# Side-chain swaps in a minibinder against an anti-sigma factor antagonist

The target was an anti-sigma factor antagonist.

Target sequence: MERQRVIQSPVTQSTGVFAVSLEGEIDIAERARVLDAFAQATTWPVIIVDFERTRYVDSTVLECLVALGRAAQKRGADLVVVGLRPEIRRIFEICDLQRHFEIRATSSDVIGTLGTRETDVYRMSLVAEPSLEIGNIEAYRTEVSW

Starting minibinder: MTEEEKEELEYLEDLLEVVEDLVKSLREKLKELEAEVKKDPNSKELREDLEIVRGVFEHFKRLREDLKQKIAELRAKQ

Predicted starting complex, target first:
Amino acid sequence: MERQRVIQSPVTQSTGVFAVSLEGEIDIAERARVLDAFAQATTWPVIIVDFERTRYVDSTVLECLVALGRAAQKRGADLVVVGLRPEIRRIFEICDLQRHFEIRATSSDVIGTLGTRETDVYRMSLVAEPSLEIGNIEAYRTEVSW
Amino acid sequence: MTEEEKEELEYLEDLLEVVEDLVKSLREKLKELEAEVKKDPNSKELREDLEIVRGVFEHFKRLREDLKQKIAELRAKQ
């Protein structure tokens, strides 16, 4: 299956961009927050998931990303993954995930290529919380996984 | 079946196709790494790579089965 290409025309009818930055160690404890952020992103024509400040991901984050990619494809939106640090890039490379995702160096590269005005970029950050907080961990363990 | 449920069924079927493709590619990569580990069994890097791919593969296999079950439940409502 051919991966969806990033819009290449520098002269565009300004395309809205939703850029979400995942910061810290993102694992199952953050699943609900990641899903909420990604659900907000699916209404935008271009979605950037930025891993520049991500120190760790697990397969839960990869699942959320796959689901986001399918949701974006159904609406004709573009999903671009950026900012893969060496440790995270290794996971993408050894799992051959570049076959399933458009990967670029930085969010600035994508936005610059699109020619998107800054007023058309919505940015959010999801900052991981410590997984050792008592009580909060138990509350999350009762969530039913899909 | 409601219109909303029909739309959900279509979405889940499309997602299952993507997940099935991913599971297939992960299985192929897993076989490649297993062969590489056999040729160099003392490589810590290769063993770490293998465990990463195995974990991701097992996760998406579970997702595949969960999707199949949800699809079957929705279809039974017809």

None of these binders was made or tested, and every structure and binding effect is a computed prediction.

## Design 1: K29I

Against the target, the K29I variant was predicted to perform better than the starting binder. In the binder's first helix, K29 had rested against target I94, whereas isoleucine settled against neighbouring C95. A compact, nonpolar side chain probably suited this hydrophobic patch better than a flexible, charged one. The swap was kept, and this design became the parent sequence for the next one.

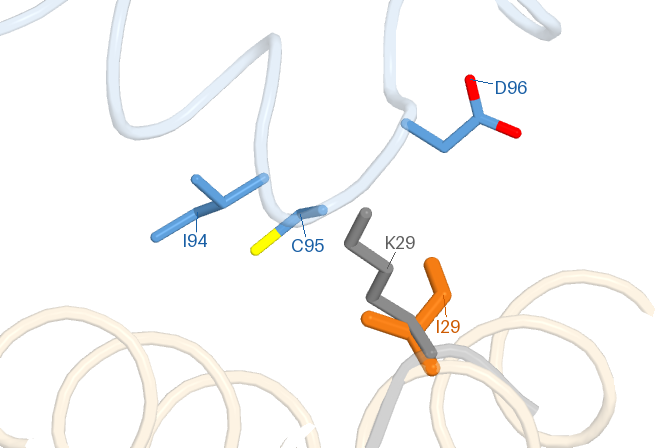
K29I is shown with target I94, C95 and D96, with the old side chain in gray, the new one in orange and target residues in blue. The close-ups each come from a single predicted structure, whose polar contacts are dashed; the description keeps to bonds found in a majority of the models.

## Design 2: D49Y

Variant D49Y was predicted to be affinity-lowering. On the binder's second helix, D49 had formed a salt bridge with target R90 and touched I94. Tyrosine lay against both residues but had no charge to pair with the arginine, which may explain the loss. The parent sequence kept D49.

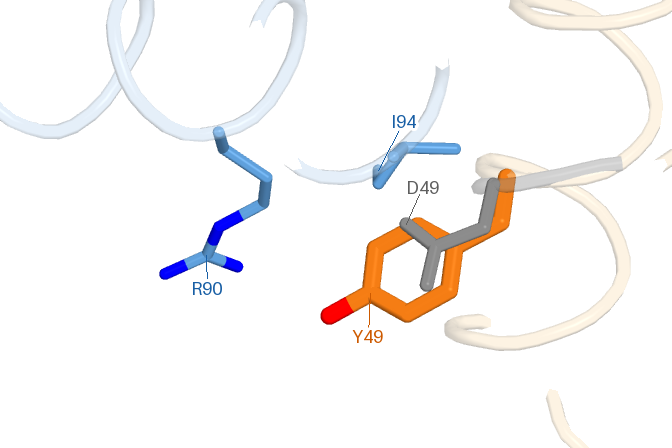
D49Y is shown beside target R90 and I94.

## Design 3: S25T

S25T was likely a wash for predicted binding. In the first helix, binder S25 had only grazed target R99 and H100. Threonine formed a hydrogen bond to R99, and binder L22 gained contact with target V66. A new hydrogen bond can be worth little when its partners must give up bonds to water, as may have happened here. The swap was not kept.

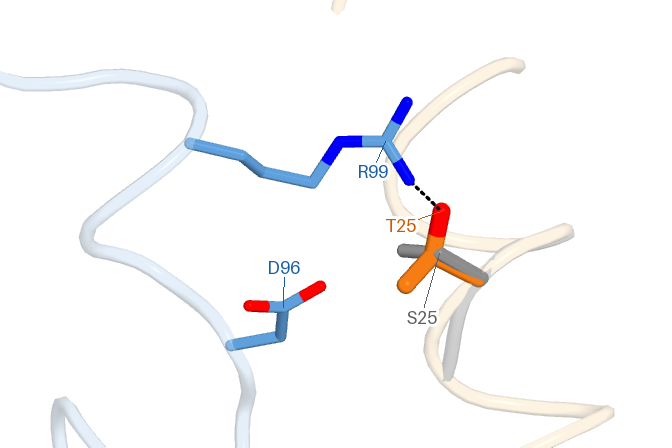
S25T is shown near target D96 and R99, with the old binder laid onto the new pose.

## Design 4: K24P

Following K24P, modelled binding was essentially unaltered. Neither residue at this first-helix position made lasting contact with the target, although binder Y11 gained contact with target A67, and binder V18 with target V66. Proline lacks a backbone NH and usually strains a helix, so this result was little assurance about the fold. K24 stayed.

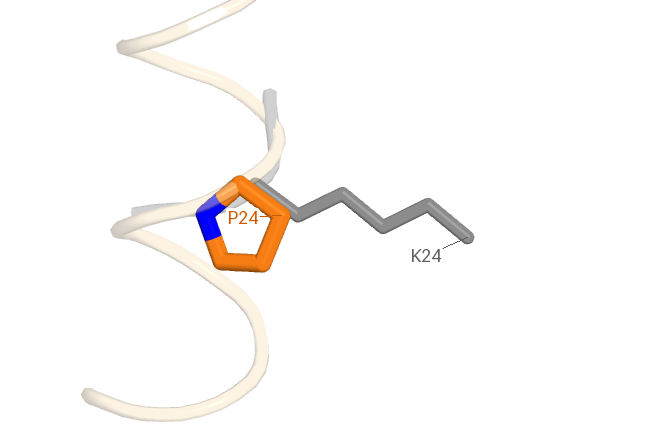
K24P is shown with no target residue close enough to be drawn.

## Design 5: G55N

The predicted binding outcome for G55N, compared with the parent sequence, was a wash. Binder G55, in the second helix, had made no consistent contact, and asparagine only brushed target S59. The added amide apparently found too little to engage, and the swap was dropped.

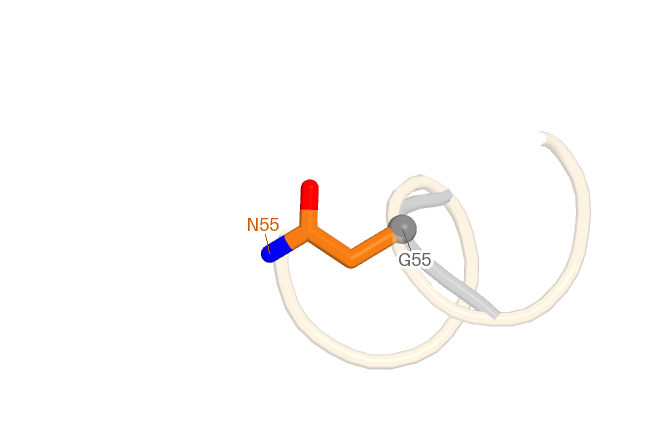
G55N is shown with no target residue near enough to appear.

## Design 6: L22M

The L22M variant was predicted to perform on par with the parent sequence. Binder L22, in the first helix, had leaned on target H100. Methionine kept that contact and reached V66, while binder Y11 gained a hydrogen bond to the backbone of target A67. The cost of ordering a more flexible side chain may have offset these additions. Leucine was retained.

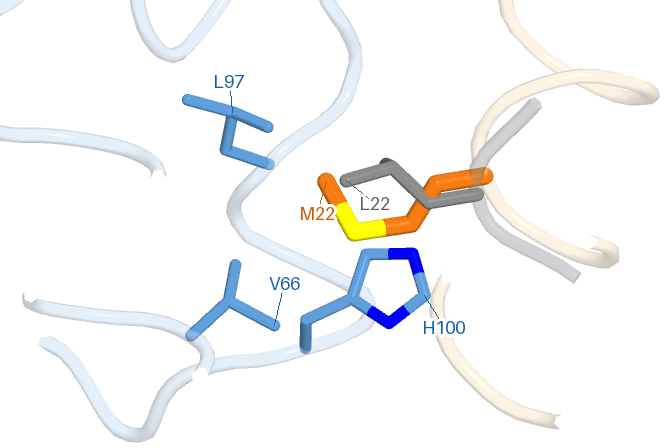
L22M is shown among target V66, L97 and H100.

## Design 7: E10I

Variant E10I was computed to be affinity-preserving. Early in the binder's first helix, glutamate and isoleucine each just skimmed target K74. With so little contact, exchanging a charge for a hydrophobic group seemed to matter little. The swap was not carried forward.

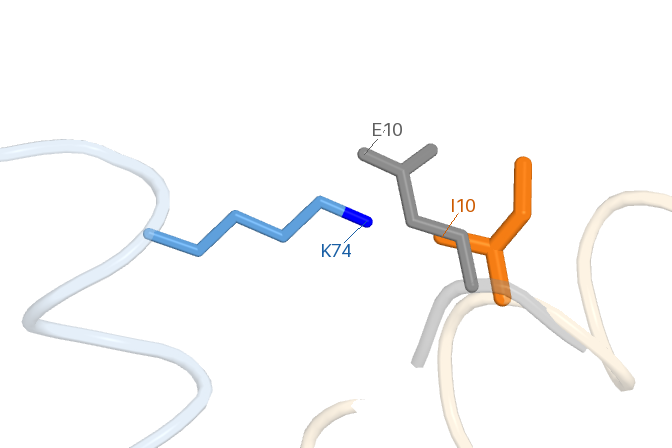
E10I is shown next to target K74.

## Design 8: F60V

F60V was likely a major setback for predicted binding. The ring of binder F60, in the second helix, had nestled against target L62, E63 and V66. With valine, the complex could not be modelled reliably, so its contacts were unknown. The much smaller side chain presumably could not cover the same surface. F60 stayed.

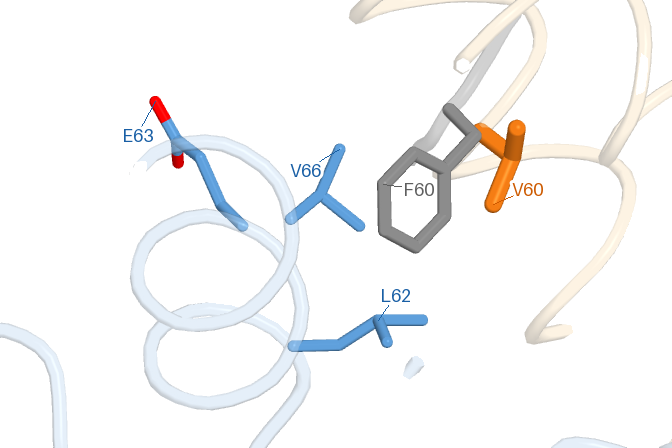
F60V is shown with target L62, E63 and V66.

## Design 9: F60Y

Following F60Y, predicted binding was sharply reduced. In place of phenylalanine's close fit against target L62, E63 and V66, tyrosine made a hydrogen bond to the L62 backbone, and the binder shifted. Binder L15 lost contact with target A67, and binder V56 with target L62.

Together with the valine result, this suggested a site that needed a large nonpolar group but could not accommodate an added hydroxyl in the same pose. The swap was rejected.

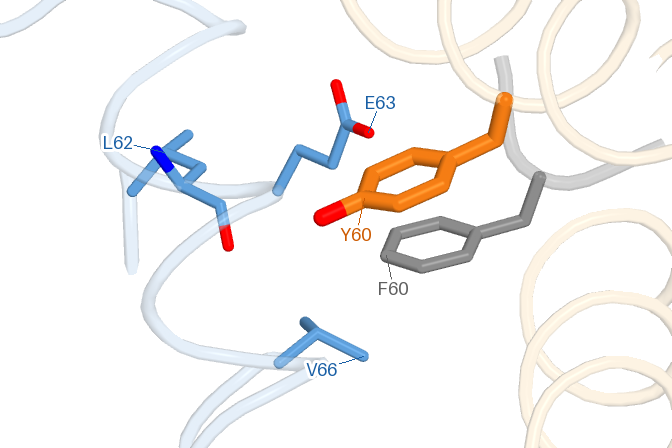
F60Y is shown alongside target L62, E63 and V66.

## Design 10: L26I

Relative to the parent sequence, the computed binding outcome for L26I was a loss. Binder L26, in the first helix, had sat against target C95, which isoleucine scarcely reached. The two side chains are isomers, but isoleucine branches closer to the backbone, so shape was the probable cause. L26 remained.

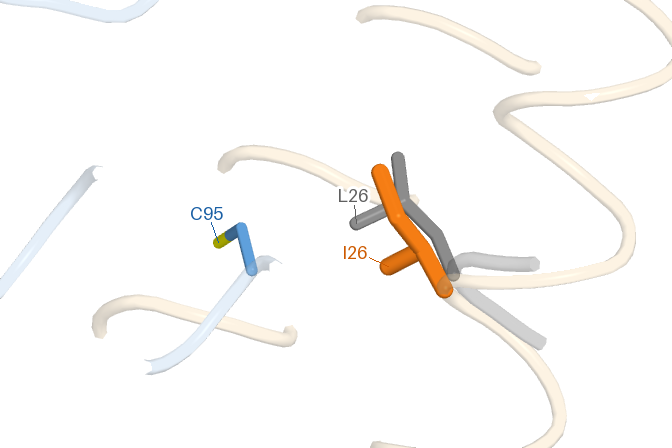
L26I is shown beside target C95.

## Design 11: E45N

Against the target, the E45N variant was predicted to do about as well as the parent sequence. Binder E45, in the second helix, had been linked to target R90 by a hydrogen bond involving the backbone. The shorter, neutral asparagine made only glancing contact, suggesting that the bond had contributed little. The swap was set aside.

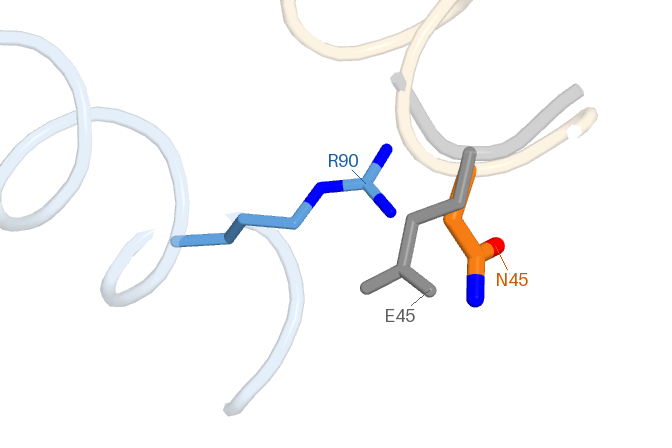
E45N is shown near target R90.

## Design 12: L22I

Variant L22I was predicted to be affinity-enhancing. Where binder L22 had contacted target H100, isoleucine fitted against V66, L97 and H100. Further along the helix, binder Y11 gained a hydrogen bond to the backbone of target A67 and came to lie against R70 and A71. Binder F60 lost its contact with target E63.

Methionine had also brought the V66 contact and the Y11 hydrogen bond, without a predicted gain. The benefit therefore more plausibly came from isoleucine's fit against L97, its lower flexibility or the closer seating of Y11. The parent sequence now carried L22I/K29I.

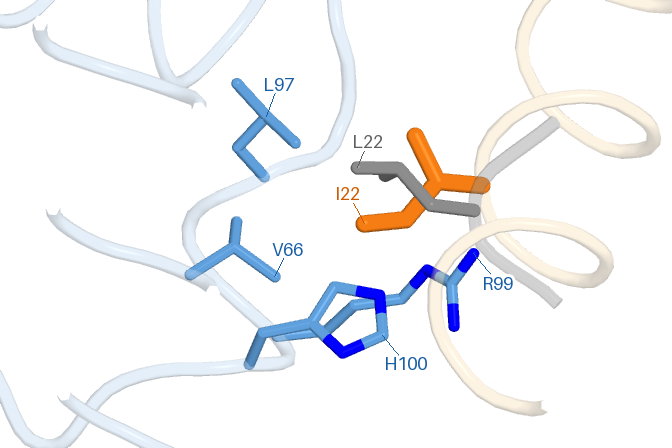
L22I is shown among target V66, L97, R99 and H100.

## Design 13: E45Q

In the prediction, E45Q was a wash. In the new parent sequence, binder E45 formed a salt bridge with target R90, while glutamine, similar in size but uncharged, hardly met it. As with asparagine, weakening this link cost little, perhaps because binder D49 could also pair with the arginine. E45 stayed.

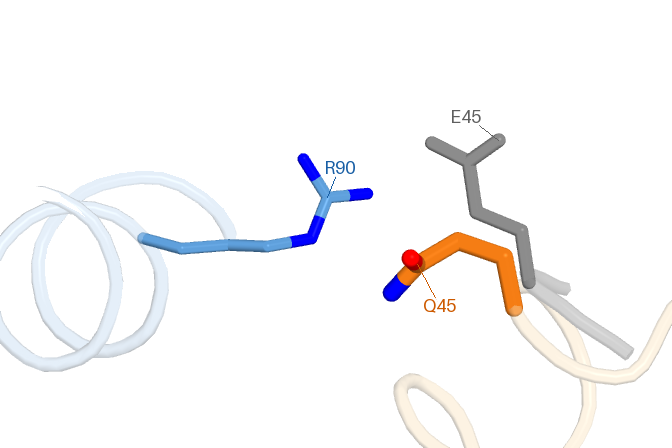
E45Q is shown next to target R90.

## Design 14: L26H

Following L26H, modelled binding was greatly reduced. Histidine still touched target C95, as leucine had, but contacts vanished elsewhere: binder Y11 with target K74, binder L15 with target A67, and binder I22 with target L97. A rigid, polar ring at this hydrophobic spot may have unsettled the seating of the whole first helix. The swap was discarded.

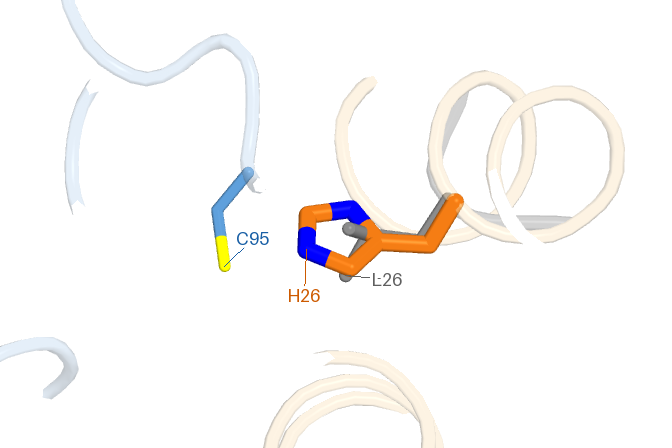
L26H is shown with target C95.

## Design 15: L26E

Compared with the parent sequence, the predicted binding outcome for L26E was a loss. Glutamate preserved leucine's contact with target C95, and binder F60 regained target E63. However, binder Y11, I22 and I52 lost their respective contacts with target K74, L97 and I94.

Placing a carboxylate against a nonpolar surface was probably costly. Across the swaps at this position, both leucine's shape and its hydrophobicity appeared to matter, and L26 was kept.

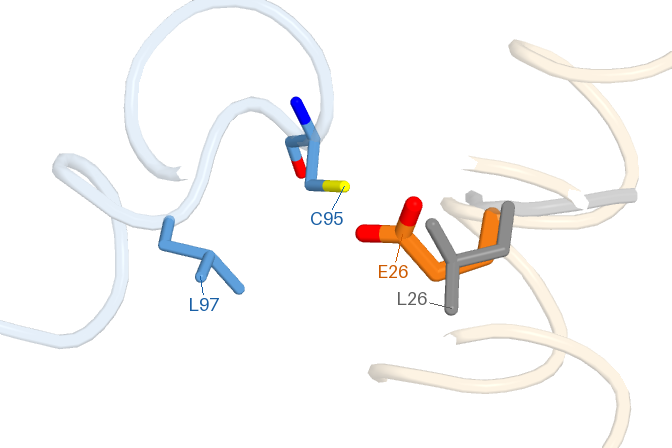
L26E is shown beside target C95 and L97.

## Design 16: I29V

The I29V variant was predicted to perform worse than the parent sequence. Binder I29 had rested on target C95, but valine, one carbon smaller, lost that contact and only brushed I94 and D96. Binder Y11 also lost target K74, while binder S25 gained a hydrogen bond to target R99. The position seemed to require reach as well as nonpolar character, and I29 stayed.

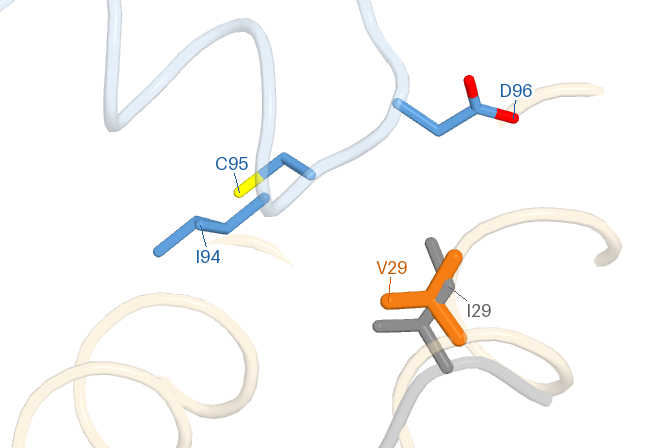
I29V is shown with target I94, C95 and D96.

## Design 17: D49Y

Variant D49Y, this time made on the L22I/K29I parent sequence, was predicted to be affinity-preserving. Binder Y49 again gave up aspartate's salt bridge and lay against target R90 and I94, but now it also formed a hydrogen bond to R90. That bond may have provided compensation missing in design 2, suggesting that a swap's effect could depend on the surrounding sequence. It was not adopted.

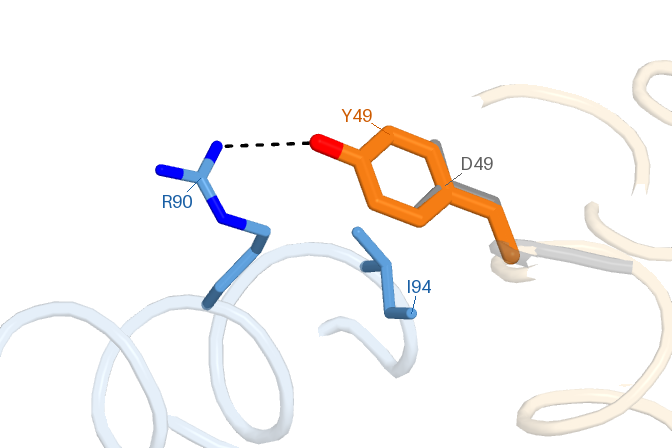
D49Y in the L22I/K29I background is shown beside target R90 and I94.

## The resulting binder

The best design overall was L22I/K29I. It had a confidently modelled interface and was predicted to bind far better than the starting binder.

Final sequence: MTEEEKEELEYLEDLLEVVEDIVKSLREILKELEAEVKKDPNSKELREDLEIVRGVFEHFKRLREDLKQKIAELRAKQ

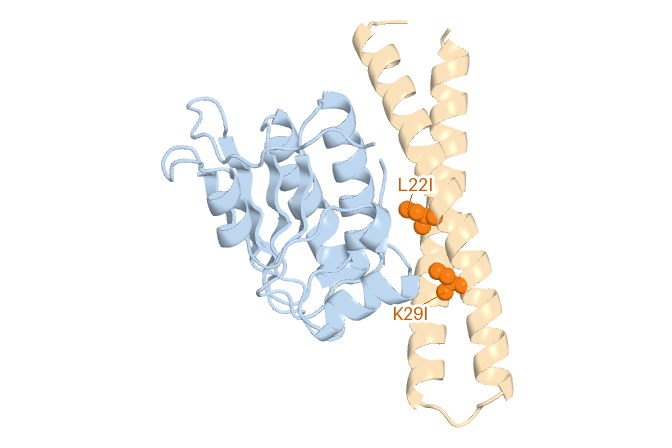
The whole final complex is shown with the target in pale blue, the binder in pale orange and the side chains that differ from the start as orange spheres.

## What the predictions favored at this target

The predictions favored closely fitted nonpolar side chains over the target surface formed by L62, V66, I94, C95 and L97. On the binder's first helix, that meant isoleucine at 22, against target V66, L97 and H100, with leucine at 26 and isoleucine at 29, both against target C95. On the second helix, it meant phenylalanine at 60, against target L62 and V66. Binder L15, I52, V53 and V56 added to this hydrophobic face but were never varied.

Polar contacts accompanied that core. Binder E10, D14 and D21 paired with target K74, R70 and R99, respectively, and binder E45 and D49 with target R90. Binder Y11 bonded to the backbone of target A67, and binder H59 to target S59 and E63. Among the charges tested, those at 10 and 45 appeared dispensable, while aspartate was the safer choice at 49. Swaps at binder positions 24, 25 and 55 offered no predicted gain.

The changes to avoid, by these predictions, were shrinking binder I29 or F60, adding a hydroxyl to F60, and giving position 26 different branching, a polar ring or a negative charge. Extra contacts alone were a poor guide, and the predicted gains came from fitting the right hydrophobic shape to the target.